The target was a galectin from Actinomycetes, possibly a single domain of the protein, and the starting design was an antibody Fv.

Target: MNEYFYFEVGQYERHLVEYHYDRMWGRVRITVDHHPVVQSSLLLSFAMTKRFEFTVGHQERHHVIIDKTRKVLLAGFRPSTYNVYVDGRFAFAHEAV

Starting design: VH: DVHLQESGPGLVKPSQSLSLTCYVTGYSITSFYDLTWIRQFPGNKLEWMGYIYYSGITYYNPSLKNRISITRDTSKNQFFLKLNSVTAEDTASYYCAAEPLVNTPQGWYWGQGTTLTVSS VL: QIVLTQSPAIMSASPGEKVTLTCSASSTVNSYFLYWYQQKPGSSPKLWIYSASNLASGVPARFSGSGSGTSYSLTISSLEAEDGASYFCHQSSLVPDTFGGGTKLEIK

A model of the two together, with the target as the first chain:
Amino acid sequence: MNEYFYFEVGQYERHLVEYHYDRMWGRVRITVDHHPVVQSSLLLSFAMTKRFEFTVGHQERHHVIIDKTRKVLLAGFRPSTYNVYVDGRFAFAHEAV
Amino acid sequence: DVHLQESGPGLVKPSQSLSLTCYVTGYSITSFYDLTWIRQFPGNKLEWMGYIYYSGITYYNPSLKNRISITRDTSKNQFFLKLNSVTAEDTASYYCAAEPLVNTPQGWYWGQGTTLTVSS
Amino acid sequence: QIVLTQSPAIMSASPGEKVTLTCSASSTVNSYFLYWYQQKPGSSPKLWIYSASNLASGVPARFSGSGSGTSYSLTISSLEAEDGASYFCHQSSLVPDTFGGGTKLEIK
Repeated sequence: MNEYFYFEVGQYERHLVEYHYDRMWGRVRITVDHHPVVQSSLLLSFAMTKRFEFTVGHQERHHVIIDKTRKVLLAGFRPSTYNVYVDGRFAFAHEAV
Repeated sequence: DVHLQESGPGLVKPSQSLSLTCYVTGYSITSFYDLTWIRQFPGNKLEWMGYIYYSGITYYNPSLKNRISITRDTSKNQFFLKLNSVTAEDTASYYCAAEPLVNTPQGWYWGQGTTLTVSS
Repeated sequence: QIVLTQSPAIMSASPGEKVTLTCSASSTVNSYFLYWYQQKPGSSPKLWIYSASNLASGVPARFSGSGSGTSYSLTISSLEAEDGASYFCHQSSLVPDTFGGGTKLEIK
């Protein structure tokens, strides 16, 4: 019951970003090169959109935003939508399954 | 409430090593993206000295060559600066600073600074 | 390395005036990692603006920041006597981090 996706950030200094959502405990875990940078609980959250913001990179820094959007009443029948922005620019969308 | 405080000897003789400690309270140093030292010379010029990242990787200002070492002790919630072979040109106010893992309205936390004089 | 240039080094203005301080970069800076600091004599630098345009906690609303790429500014819409200080820009988008030389704002 987990949502998962990954992507690379950086041109000359590349870093792996991984996003995990554990539906059993409502836990978000975001790692950069396998180091946890975000650990959050959504169990008591009723917001339709949750935003995570963090820095990626050591010598070449980037600002990453991951927006998680839920469907309203039919969230169980439709996956969450993820929109990812790097340095304020839209990078890609991911539909969880 | 996050607080950083520098501690050091105040006076060092030329050719000796400078050692400074940054004491951190209110936040675990493992929750910062980076930990850094910045110095301010007489005349107010600011110089970034180096980073130690949450991963333990370090990067130093090339102007300091291999004279600098930044280390940390996560069990004491402290991080350290060592600068070898000091000269009068290393006389400055030294600040520790840290940037959180996630962006916050604070952006950067700075210590109050400690003045170091290199003199015979 | 990215060189940050602040000119002039000293600026004088009267209370009530609009003041704009500039920070020019030798190459493109990621604006999310462009900062401004206020420093008064005898004190450490204090974060004033982060990510080019966001006010740090406790900073009066008369301050604003703007810019992108190689050109950044800090504006005070109506100067107050307490705003007399040195102001520094700082970029952390590309190591090594660099600071501008500062502008000392003197109140007439």

Binding outcomes here were estimated by computation from predicted structures, and neither was measured. Numbering is sequential along each chain. Antibody residues are marked heavy or light, and all others belong to the target.

The Fv sat over the target's loop from His58 to Arg61 and the neighboring strands. Heavy Asp34 and Glu99 formed salt bridges with Arg61, while heavy Tyr53 and Tyr59 lay against His58. Light Phe33 covered Thr55, Arg61, His62 and His63, and light Tyr32 reached across to Asp87 and Gly88. Light Ser93 and Val95 hydrogen-bonded to the loop, backbone to backbone. Each candidate was made from the working design, the best so far, and replaced it only if predicted to bind better.

## Candidate 1

Heavy Y33N with light V95N reduced predicted binding. Heavy Tyr33 had rested on target Thr55 and hydrogen-bonded to the Gly57 backbone, and the shorter asparagine only grazed them. Light Asn95 kept the valine's contacts with Gln59, so the missing ring seemed the likelier cause.

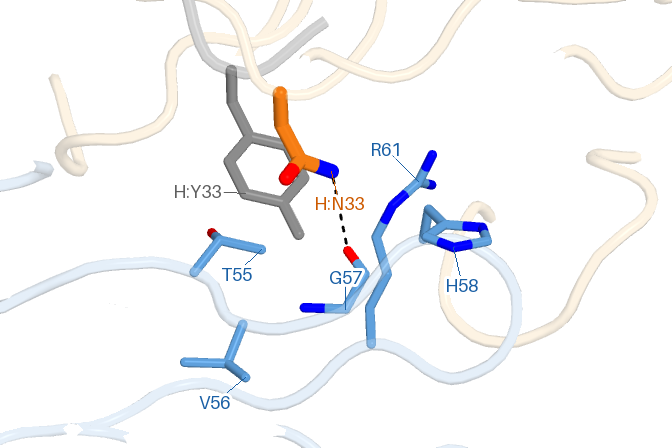
Heavy Y33N near Thr55 and Gly57, with the old side chain gray, the new one orange and target residues blue. These views use one predicted model apiece and draw its polar contacts as dashes; the description keeps to bonds found in a majority of the models.

## Candidate 2

With heavy Y53T, heavy S55T and light Y32V, predicted affinity fell. Heavy Thr53 still touched target His58 but lost the hydrogen bond to its backbone, and light Val32 no longer reached Gly88. New packing of heavy Thr55 on His35 apparently could not make up for two lost tyrosines.

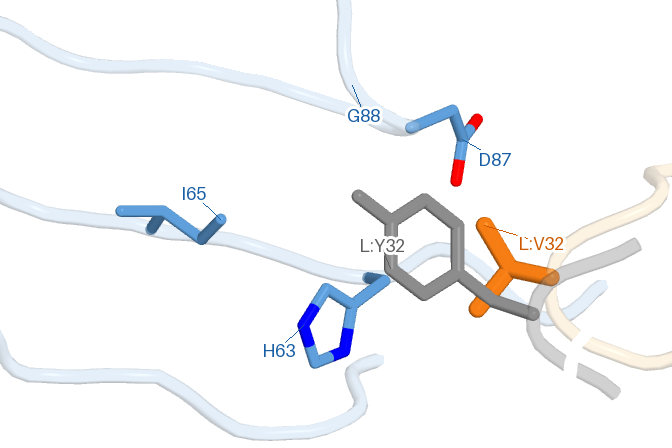
Light Y32V beside target His63, Asp87 and Gly88.

## Candidate 3

Heavy Y53F and light Y32M together made the modelled interface deteriorate. Phenylalanine kept the packing on target His58 but had no hydroxyl to bond with its backbone. Methionine, like valine, touched His63 and Asp87 but missed Gly88. Either loss could have been responsible.

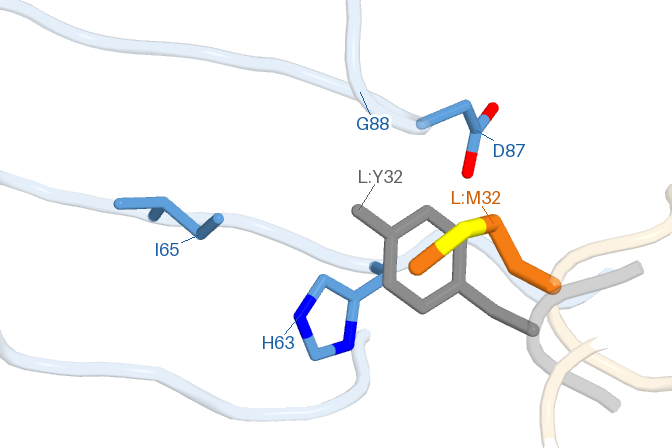
Light Y32M with target His63, Asp87 and Gly88.

## Candidate 4

After heavy Y59Q alone, predicted affinity fell sharply. The tyrosine had lain against target His58 and Gln59, whereas glutamine offered only a hydrogen bond to Gln59. Light Tyr32 also lost its contact with Asp87 and Gly88, so the cost may have extended beyond the mutated site.

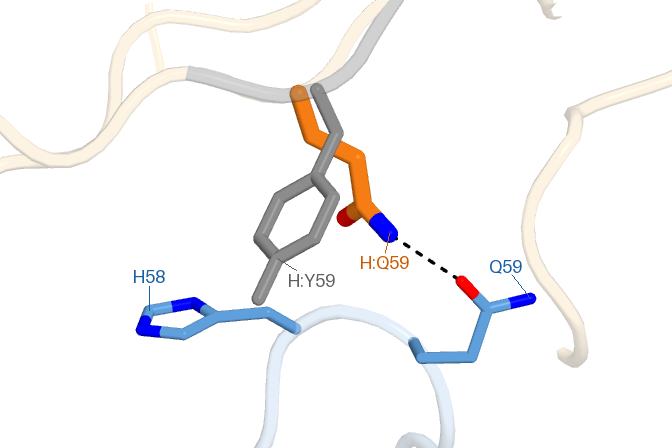
Heavy Y59Q next to target His58 and Gln59.

## Candidate 5

Light Y32T with light S92K greatly reduced predicted binding, leaving no reliable model of the complex. Light Tyr32 had spanned target His63, Asp87 and Gly88, and light Ser92 had just brushed Arg61. A smaller side chain at the first site and a positive charge near the arginine were both plausible causes.

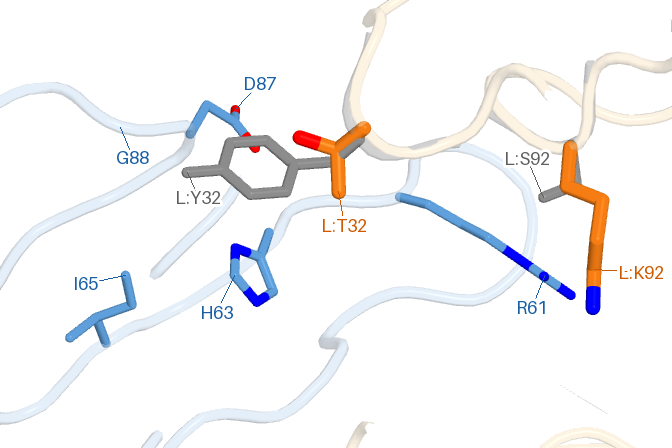
Light Y32T and S92K with target Arg61, His63 and Asp87.

## Candidate 6

Light V95I raised predicted affinity and entered the working design. Isoleucine retained the backbone hydrogen bond and packing with target Gln59, and heavy Tyr59 gained a hydrogen bond to the same residue. The extra methyl group may have made the fit slightly snugger.

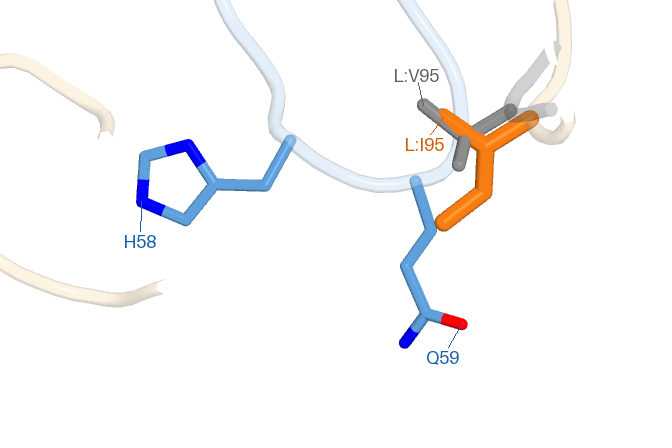
Light V95I beside target His58 and Gln59.

## Candidate 7

For heavy Y59N with light N30K, the modelled interface deteriorated severely. Light Lys30 replaced a hydrogen bond to target Asp87 with a salt bridge and also bonded to His62 and the Arg61 backbone. However, heavy Asn59 held Gln59 without reaching His58, and light Tyr32 slipped off Asp87 and Gly88. Both losses echoed candidate 4, suggesting that added polar contacts could not replace aromatic packing.

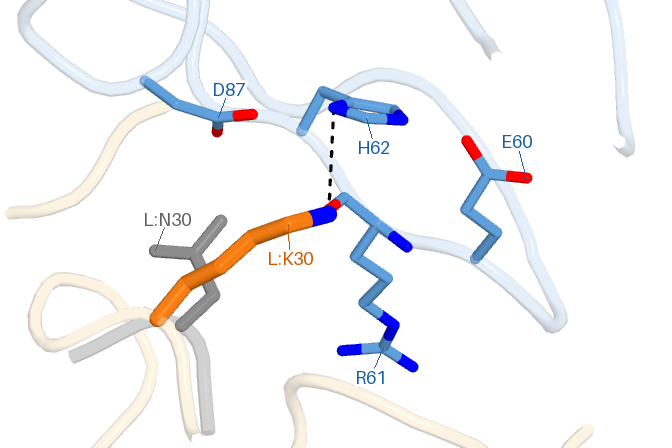
Light N30K among target Arg61, His62 and Asp87.

## Candidate 8

Combining light F33L and S93R reduced predicted binding drastically, and no dependable binding mode emerged. Light Phe33 had covered target Thr55, Arg61, His62 and His63, while light Ser93 had bonded to the Arg61 backbone. Removing the ring while placing a bulky positive residue near Arg61 may have disrupted the center of the site.

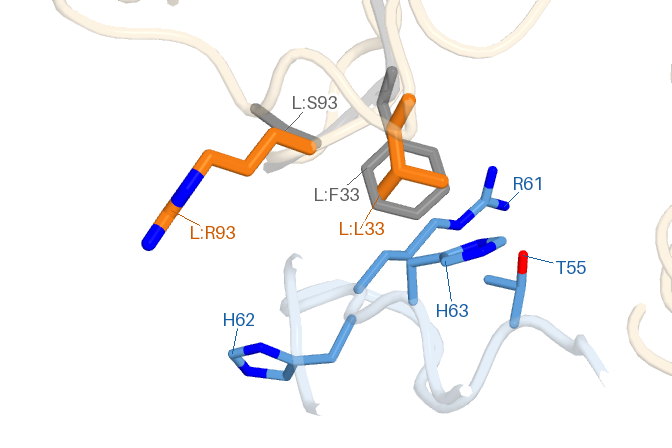
Light F33L and S93R around target Thr55, Arg61 and His63.

## Candidate 9

Heavy W108P with light I95L lowered predicted affinity steeply. Light Leu95 kept the contacts with target Gln59 and added His58, although heavy Tyr59 lost its hydrogen bond to Gln59. Heavy Trp108 had only skimmed Arg61, and proline made no lasting contact. These changes hardly explained so large a drop, but proline may have distorted heavy CDR3.

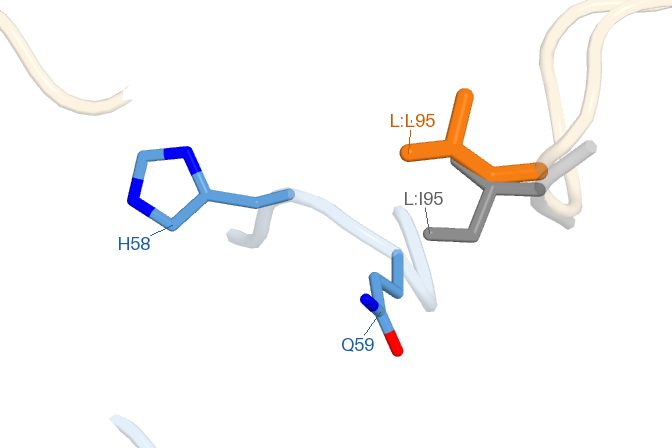
Light I95L against target His58 and Gln59.

## Candidate 10

With heavy I57S, heavy L101P and light S93T, predicted binding was reduced. Heavy Leu101 had by now settled on target Thr55, pairing with its backbone. Proline, which lacks an amide hydrogen, kept a hydrogen bond to Thr55 but lost that pairing and the packing. Heavy Ser57 gave up a marginal contact with His58, and light Thr93 preserved the backbone bond to Arg61.

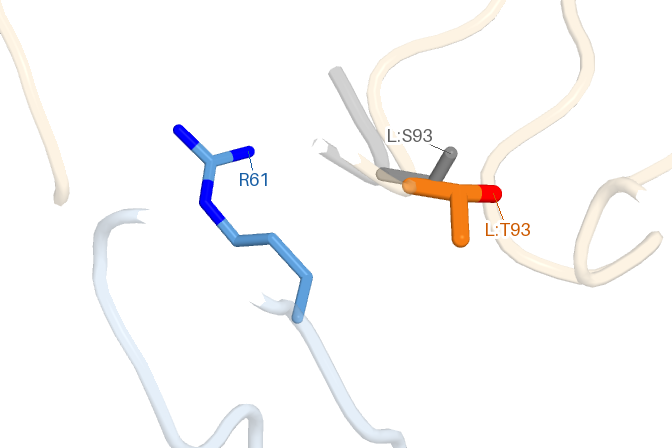
Light S93T next to target Arg61.

## Candidate 11

Heavy F32Y with light L94R improved the modelled interface, and both were carried forward. Heavy Phe32 had packed only on target Val37. Tyrosine added His35 and Thr55 and hydrogen-bonded to the Thr55 backbone, presumably through its hydroxyl. Light Arg94 lay against Glu60 as leucine had, with a complementary charge but no salt bridge. The tyrosine looked more influential, though neither mutation was tested alone.

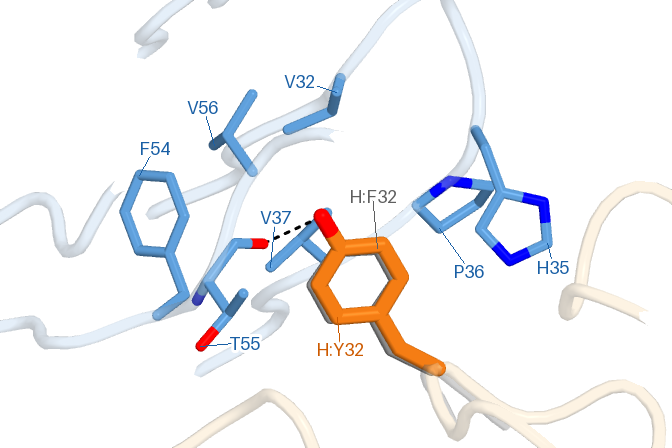
Heavy F32Y near target His35, Val37 and Thr55.

## Candidate 12

Predicted affinity fell when light F33L was made on its own. Leucine retained target Arg61 but lost Thr55, His62 and His63, suggesting that a broad, flat ring was needed to span them. The drop was milder than in candidate 8, hinting that light S93R had added to the damage there.

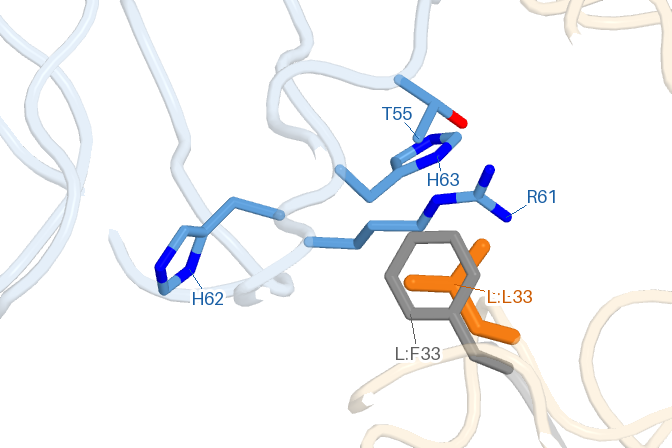
Light F33L facing target Thr55, Arg61, His62 and His63.

## Candidate 13

Heavy T104G, light F33S and light S92K together greatly reduced predicted binding. Heavy Gly104 lost a hydrogen bond to target Glu53, and light Ser33 kept none of the ring's contacts. Light Ser92 had been hydrogen-bonding to Arg61, where lysine now brought a like charge. Light Ser93 and Ile95 also lost their backbone bonds to the target loop, consistent with repulsion pushing it away.

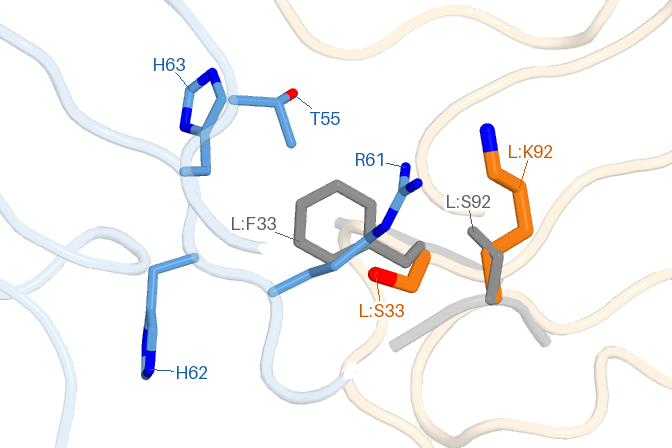
Light F33S and S92K near target Thr55, Arg61 and His63.

## Candidate 14

The modelled interface deteriorated with heavy Y54G, heavy Y59A and light S93F. Heavy Gly54 gave up target His35 and His58, heavy Ala59 scarcely reached Gln59, and light Phe93 lost the backbone bond to Arg61. The contacts did not explain why this cost less than heavy Y59Q had in an earlier working design.

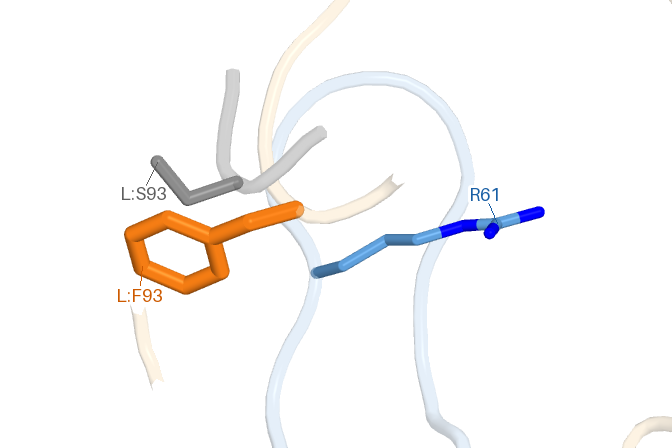
Light S93F beside target Arg61.

## Candidate 15

On making heavy D34I and Y54G, predicted affinity plunged, and the complex could not be modelled with confidence. Isoleucine could not replace heavy Asp34's salt bridge with target Arg61, nor glycine the ring against His35 and His58. Since candidate 14 had also carried Y54G with a milder outcome, suspicion fell on the lost charge.

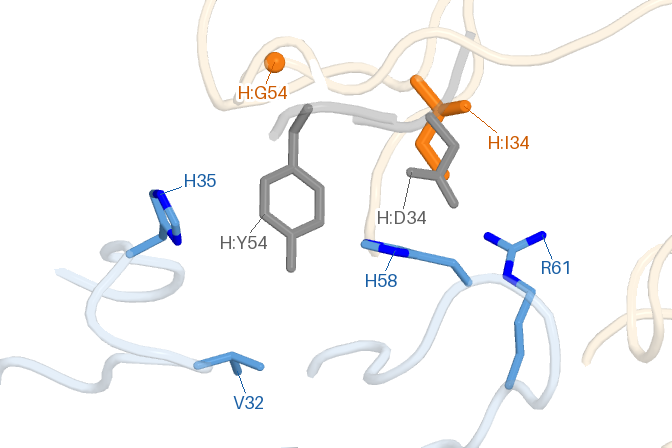
Heavy Y54G and D34I with target His35, His58 and Arg61.

## Candidate 16

Heavy Y53Q alone reduced predicted binding sharply. Glutamine touched target His58 but missed its backbone, as threonine and phenylalanine had. The Fv shifted, and heavy Tyr32 and Tyr54 both left His35. The ring and hydroxyl of heavy Tyr53 probably helped fix the antibody's orientation.

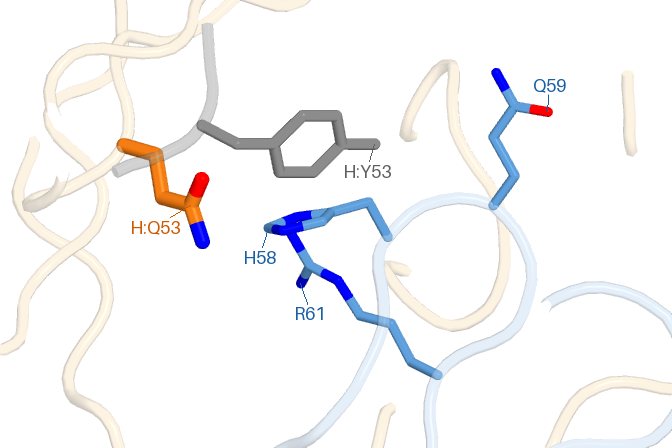
Heavy Y53Q near target His58, Gln59 and Arg61.

## Candidate 17

With heavy N103G, heavy T104I and light I95V, predicted affinity rose, and all three joined the working design. Heavy Gly103 kept the backbone bond to target Glu53, while heavy Ile104 lost threonine's hydrogen bond to it. Light Val95, the original residue, held Gln59 as before. Heavy Tyr51 regained a hydrogen bond to Arg61 as heavy Tyr59 lost one to Gln59. These contacts did not clearly explain the gain, though glycine may have eased the loop's fit.

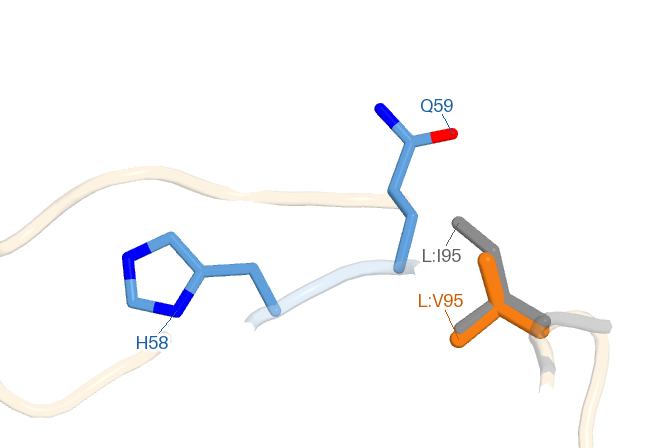
Light I95V next to target His58 and Gln59.

## Candidate 18

Heavy Y32L, heavy E99K and light S92T made the modelled interface deteriorate badly. Heavy Leu32 kept target Val37 but lost Val32 and Thr55, and light Thr92 still bonded to Arg61, through backbone. Heavy Lys99 turned a salt bridge with Arg61 into a meeting of like charges, probably the costliest change.

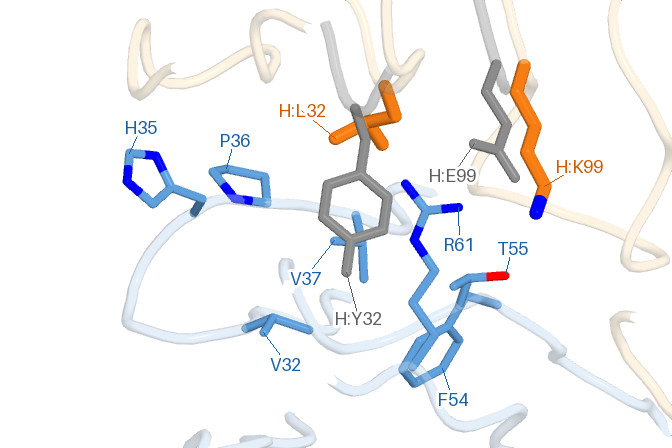
Heavy Y32L and E99K with target Val37, Thr55 and Arg61.

## The final design

Candidate 17 was the best overall, with a confidently modelled interface and much better predicted binding than the start. It carried heavy F32Y, N103G and T104I and light L94R.

Final design: VH: DVHLQESGPGLVKPSQSLSLTCYVTGYSITSYYDLTWIRQFPGNKLEWMGYIYYSGITYYNPSLKNRISITRDTSKNQFFLKLNSVTAEDTASYYCAAEPLVGIPQGWYWGQGTTLTVSS VL: QIVLTQSPAIMSASPGEKVTLTCSASSTVNSYFLYWYQQKPGSSPKLWIYSASNLASGVPARFSGSGSGTSYSLTISSLEAEDGASYFCHQSSRVPDTFGGGTKLEIK

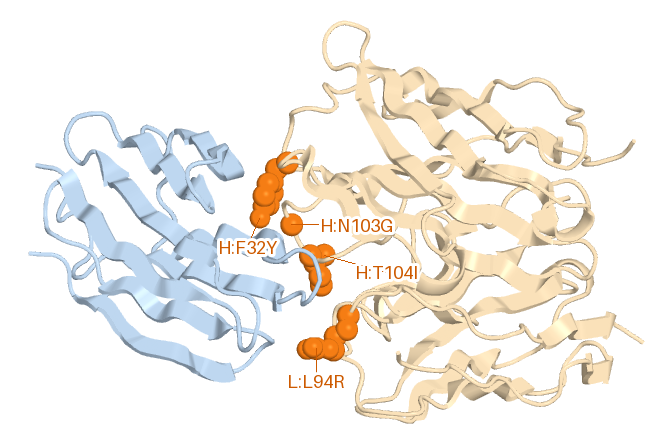
The final complex, with the target pale blue, the binder pale orange and side chains that differ from the start as orange spheres.

The predictions favored surrounding target Arg61 with acidic side chains at heavy 34 and 99, backed by heavy Tyr51 and small polar residues at light 92 and 93. Around this center they favored aromatic rings: phenylalanine at light 33 across Thr55 and Arg61 to His63, tyrosine at heavy 53 for His58 and its backbone, and tyrosine at heavy 59 against Gln59. Tyrosines at heavy 32, 33 and 54 and light 32 also appeared preferred, though these sites were changed only in combination.

Backbone hydrogen bonds from heavy 101 and 103 and light 93 and 95 to target Thr55, Glu53, Arg61 and Gln59 completed the modelled interface, with valine or isoleucine suiting light 95. The predictions argued against lysine or arginine close to target Arg61, proline at heavy 101 or 108, and trading the interface rings for smaller or more polar side chains, even when new hydrogen bonds appeared.